# Binding a mixed surface on the sulfur carrier protein ThiS

This site on ThiS, a sulfur carrier protein from Bacteroidota, mixes nonpolar side chains, exposed backbone and charges of both signs. A binder must cover the nonpolar parts while offering partners to the polar groups it takes out of water.

The target sequence is: MTVNVNNQTKSIVDNSTLKALLEQLNLSADGIAIAINNEIIVKGKWGQTQIHNNDHITIIQATQGG

The starting antibody Fv is: VH: EVQLVESGGGLVQPGGSLRLSCAASGFSISSKDMHWVRQAPGKGLEWVAYILPFAGITYYADSVKGRFTISADTSKNTAYLQMNSLRAEDTAVYYCAREGFSIEDDYVALDYWGQGTLVTVSS VL: DIQMTQSPSSLSASVGDRVTITCRASQSISSLLAWYQQKPGKAPKLLIYSASSLQSGVPSRFSGSRSGTDFTLTISSLQPEDFATYYCQQSFGESWTFGQGTKVEIK

Numbering runs sequentially along each chain rather than by an antibody convention. Nothing here is measured: structures and outcomes alike are computed predictions. Each trial mutates the template, meaning the best design so far, and is compared with it.

## The heavy-chain loops and the surface around target K43

Trial 1 evaluates heavy-chain I57W, and this binder is predicted to bind more weakly than the template. The isoleucine, in CDR-H2, rests against target I40. Tryptophan keeps that contact and also reaches target A33 and I34. Wider contact does not explain a loss, though the large ring may fit awkwardly. The starting design remains the template.

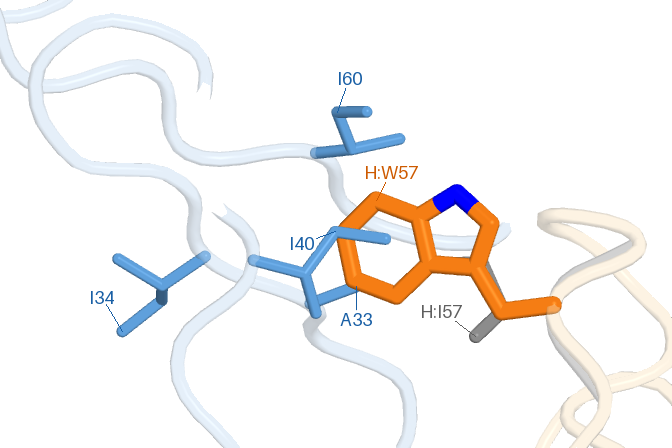
Heavy-chain I57W, with the old side chain in gray, the new one in orange, and target A33, I34, I40 and I60 in blue. Here and below, any dashes link polar atoms that lie close in one sampled model; the text goes by what most predictions agree on, which may be fewer bonds.

Trial 2 combines heavy-chain D33E and E104F with light-chain F92Y and G93E, a set predicted to underperform the template by far. In the template, heavy-chain D33 forms a salt bridge with target K43, and light-chain F92 lies against target G44, K45 and Q48. The other two positions only graze the target. The variant cannot be placed reliably, so its contacts are unknown and no single mutation takes the blame.

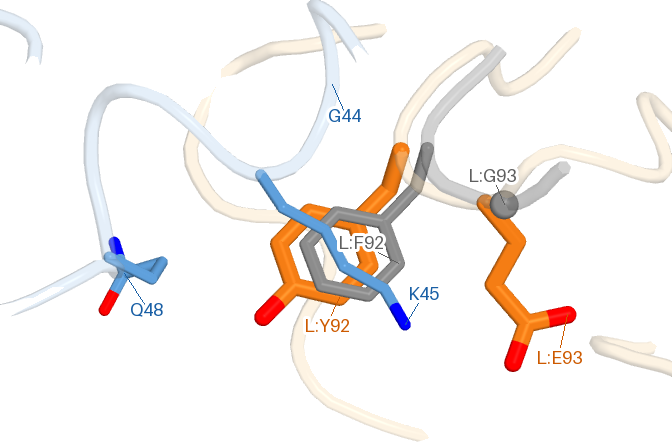
Light-chain F92Y and G93E beside target G44, K45 and Q48.

Trial 3 models heavy-chain D33G, A55R, I57K and F101L, which appear to impair binding severely. Glycine removes a carboxylate that pairs with target K43, and leucine replaces a ring lying against target K43 and W46. Arginine and lysine bring positive charge near the nonpolar target I60 and I40. Any of these could hurt, but there is no dependable structure to decide among them.

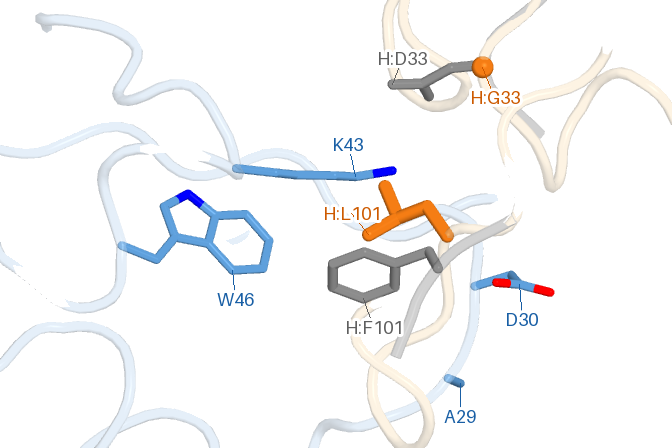
Heavy-chain F101L and D33G, laid onto the template's pose, with target A29, D30, K43 and W46.

Versus the template, trial 4's heavy-chain S30R, S31T and F101T with light-chain G93N are predicted to bind better. In CDR-H1, S30 only brushes target A62, whereas R30 hydrogen-bonds to target T63, including its backbone. Heavy-chain T31 keeps the backbone hydrogen bond to target G31. In CDR-H3, T101 gives up target W46 but stays against K43 and hydrogen-bonds to D30, so a small hydroxyl-bearing residue may suit this charged spot.

Light-chain N93 remains peripheral, while its neighbour E94 trades contact with target V42 for a salt bridge to K45. The four mutations share the credit and all enter the template.

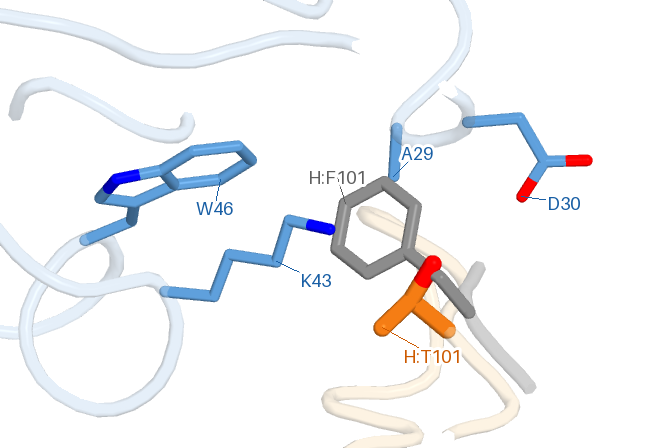
Heavy-chain F101T among target A29, D30, K43 and W46.

## The patch between target G31 and T63

Put simply, trial 5's heavy-chain R30K, I57V and Y59I with light-chain F92Y are expected to make the binder stick less tightly. Heavy-chain K30 keeps the charge but loses the bonds to target T63, perhaps because lysine lacks arginine's spread of donors. Heavy-chain V57 still meets target I40, but I59 scarcely reaches target V42, which the tyrosine covers. Light-chain Y92 forms a backbone hydrogen bond with target K45 but no longer covers G44, and heavy-chain T101 loses its bond to target D30. The template stays.

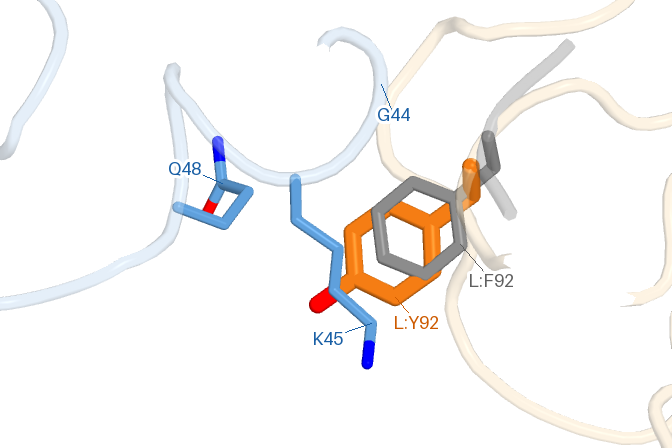
Light-chain F92Y next to target G44, K45 and Q48.

Trial 6 evaluates heavy-chain R30S, F54W, I57M and T101Y, and predicted binding is weaker than the template's. Serine also forfeits the bonds to target T63. In CDR-H2, F54 spans target G31, I32, A33, I60, Q61 and A62. Tryptophan gains a hydrogen bond to the backbone of target G31 but leaves A33, I60 and Q61, suggesting a poorer fit.

Heavy-chain M57 keeps target I40, while Y101 exchanges the bond to target D30 for contact with A29 and W46. Heavy-chain E99 gains a salt bridge to target K43, yet the set is not carried forward.

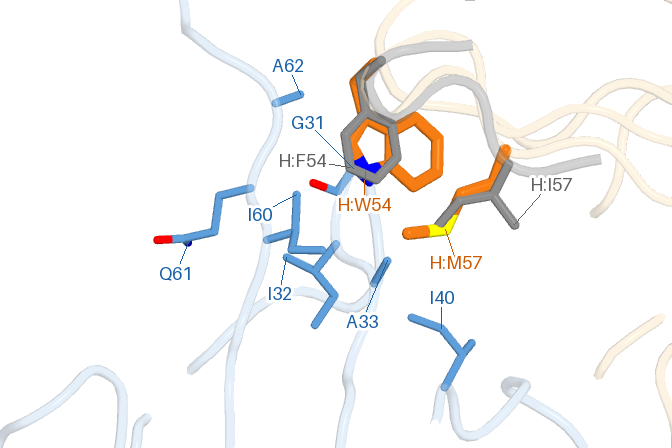
Heavy-chain F54W and I57M with target G31 to A33, I40 and I60 to A62.

Trial 7 combines heavy-chain F54T, T101L, I103M and D106W, a set whose computed standing is far below the template's. It removes the ring at heavy-chain 54, the hydroxyl that bonds to target D30 and the carboxylate that pairs with target K19. It also replaces heavy-chain I103, which nestles among target K19, L22, E23, A29 and W46. No trustworthy arrangement of the complex emerges, plausibly because so many anchors change together.

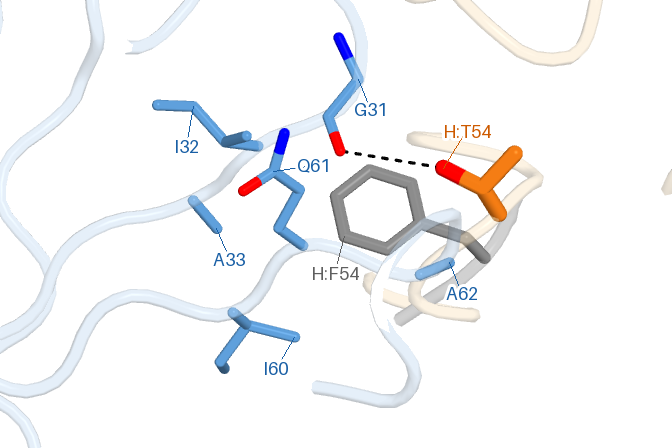
Heavy-chain F54T facing target G31 to A33 and I60 to A62.

## The light-chain loops, CDR-H3 and the target's helices

Trial 8 models light-chain L32I, and it appears to enhance binding. Both isomers sit in CDR-L1 against target G44, so the local contact offers no explanation. Elsewhere, heavy-chain E104 gains a backbone hydrogen bond to target K19, hinting that the altered branching shifts how the Fv settles. The mutation joins the template.

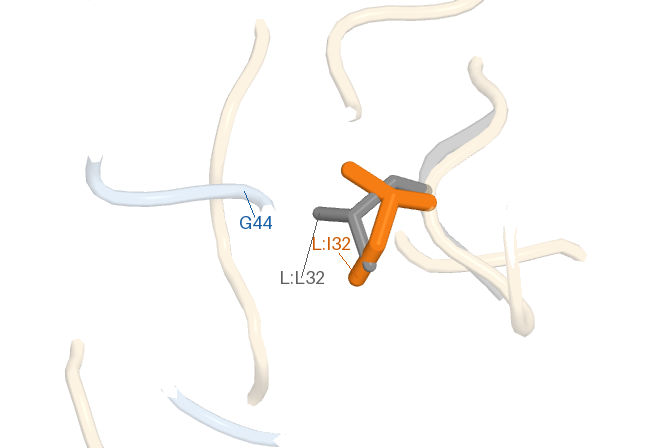
Light-chain L32I beside target G44.

Versus this template, trial 9's heavy-chain E104K with light-chain S91P is predicted to bind better. Heavy-chain E104 lies against target E23, so lysine may relieve repulsion between two acids. However, it loses the backbone bond to target K19 and only skims both residues. Light-chain position 91 hardly meets target G44 before or after, though proline could stiffen CDR-L3.

Heavy-chain T31 and I103 gain packing against target G31 and S28 respectively, while light-chain I32 eases away from target G44. Neither mutation is tested alone, and both are carried forward.

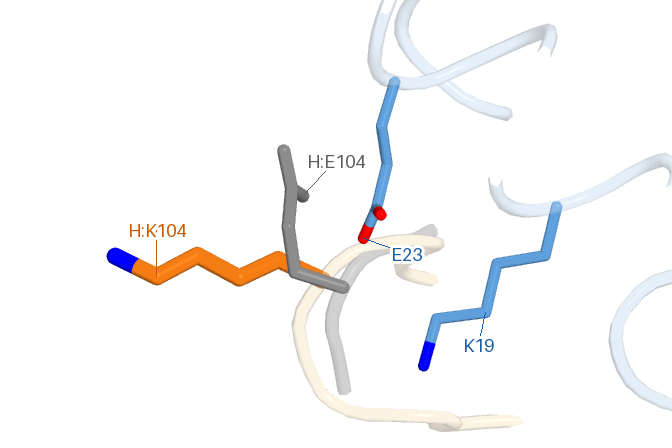
Heavy-chain E104K near target K19 and E23.

Put simply, trial 10's light-chain F92L and E94Y are expected to loosen the binder's grip. In the template, light-chain F92 covers target G44, K45 and Q48 and has a backbone hydrogen bond with K45. Leucine loses that bond and the contact with target Q48, which light-chain S30 also releases. Light-chain E94 now both touches target V42 and pairs with K45. Tyrosine keeps the first contact but swaps the salt bridge for a hydrogen bond to the backbone of target I40, apparently too little to offset the losses.

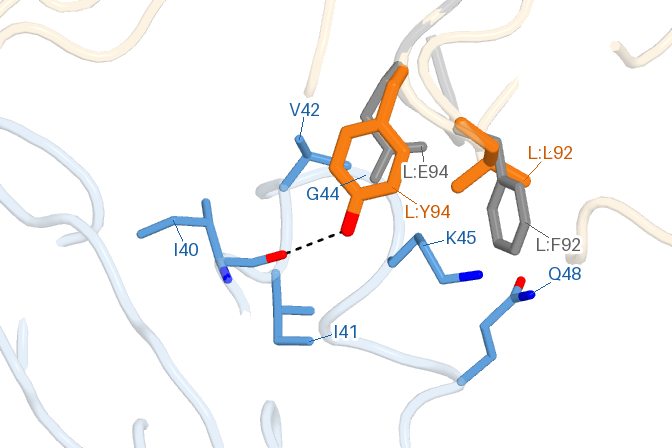
Light-chain F92L and E94Y with target I40 to V42, G44, K45 and Q48.

## CDR-H2 and the edges of the interface

Trial 11 evaluates heavy-chain F54L with light-chain F92L, and this binder is predicted to bind far more weakly than the template. Each leucine touches the same target residues as the ring it replaces. Yet the backbone bond to target K45 disappears, as do the salt bridge from heavy-chain D106 to target K19 and the hydrogen bond from light-chain S30 to target Q48. Flat rings may seat better on these glycine-containing surfaces, keeping polar pairs elsewhere aligned.

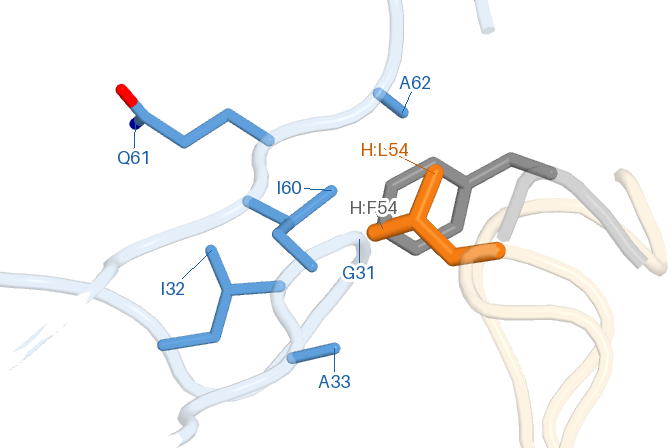
Heavy-chain F54L against target G31 to A33 and I60 to A62.

Trial 12 pairs heavy-chain T31Q and K104W, a set predicted to underperform the template. Glutamine keeps the backbone bond to target G31, which needs no particular side chain, but loses threonine's packing there. Tryptophan gains contact with target E23, while light-chain F92 loses its backbone bond to target K45. Laying a large nonpolar ring against an acid probably earns little.

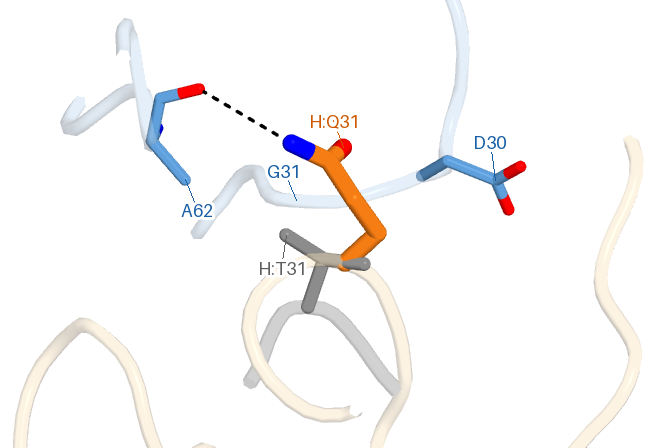
Heavy-chain T31Q near target D30, G31 and A62.

Trial 13 models heavy-chain F54L and D106N with light-chain I32Y and P91D, which appear to impair binding greatly. The CDR-H2 ring is gone again, and neutral asparagine cannot form the salt bridge to target K19. The light-chain mutations add bulk and charge at positions that lightly touch target G44. The variant's placement is uncertain, so these remain only possible causes.

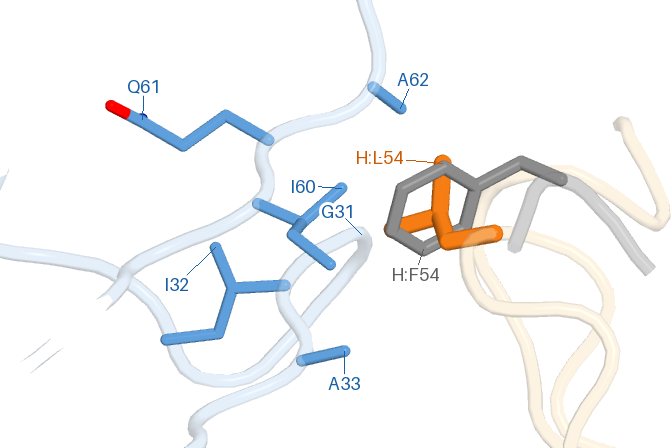
Heavy-chain F54L with target G31, I32, A33, I60, Q61 and A62.

Versus the template, trial 14's heavy-chain F54L and Y59D are predicted to bind far worse. Leucine now retains only target A62 from the patch that phenylalanine covers. Aspartate, a poor chemical match for target V42, makes no lasting contact, and heavy-chain I57 loses target I40 as well. The nonpolar face of CDR-H2 seems to come away as a unit.

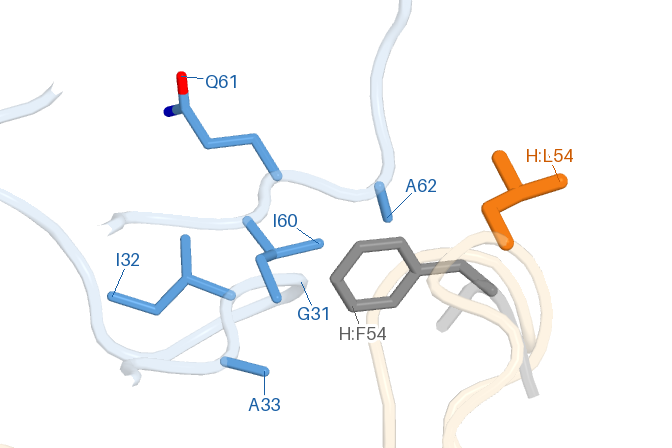
Heavy-chain F54L alongside target G31 to A33 and I60 to A62.

Put simply, trial 15's heavy-chain A55V is expected to make the binder stick less tightly. Alanine just grazes target A33, whereas valine presses against target I60. Meanwhile, heavy-chain T31 loses its packing against target G31, and light-chain F92 loses target Q48. The added bulk may nudge the Fv out of position, and the mutation is dropped.

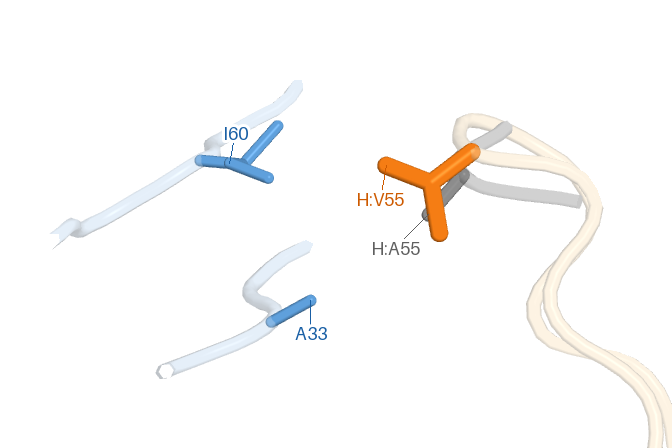
Heavy-chain A55V near target A33 and I60.

## The interface as a whole

The best design is the template from trial 9, predicted to bind far better than the start, with a confidently modelled interface. It carries heavy-chain S30R, S31T, F101T and E104K, and light-chain L32I, S91P and G93N.

Its sequence is: VH: EVQLVESGGGLVQPGGSLRLSCAASGFSIRTKDMHWVRQAPGKGLEWVAYILPFAGITYYADSVKGRFTISADTSKNTAYLQMNSLRAEDTAVYYCAREGTSIKDDYVALDYWGQGTLVTVSS VL: DIQMTQSPSSLSASVGDRVTITCRASQSISSILAWYQQKPGKAPKLLIYSASSLQSGVPSRFSGSRSGTDFTLTISSLQPEDFATYYCQQPFNESWTFGQGTKVEIK

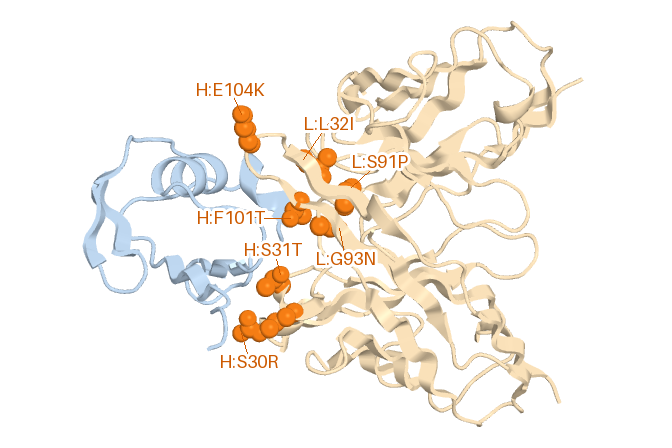
The final complex, with the target in pale blue, the binder in pale orange and side chains that differ from the start as orange spheres.

The predictions favor phenylalanine at heavy-chain 54, over target G31, I32 and I60 to A62, and at light-chain 92, over target G44, K45 and Q48. Every variant replacing either fares worse, although always with other mutations present. Further nonpolar cover comes from heavy-chain I57 on target I40, heavy-chain Y59 and light-chain W96 on target V42, and heavy-chain I103 against target L22 and W46.

Around these, the favored design matches charges. Heavy-chain D33, heavy-chain D106 and light-chain E94 meet target K43, K19 and K45 respectively, and heavy-chain K32 meets target D30. Isoleucine is favored over leucine at light-chain 32. Heavy-chain R30, T31, T101 and K104 are supported only as parts of sets, and the arginine's bonds to target T63 are not among the final contacts.

The predictions argue against removing the rings or the salt-bridging acids, and against extra bulk at heavy-chain 55 and 57, where larger side chains touch more of the target yet weaken computed binding.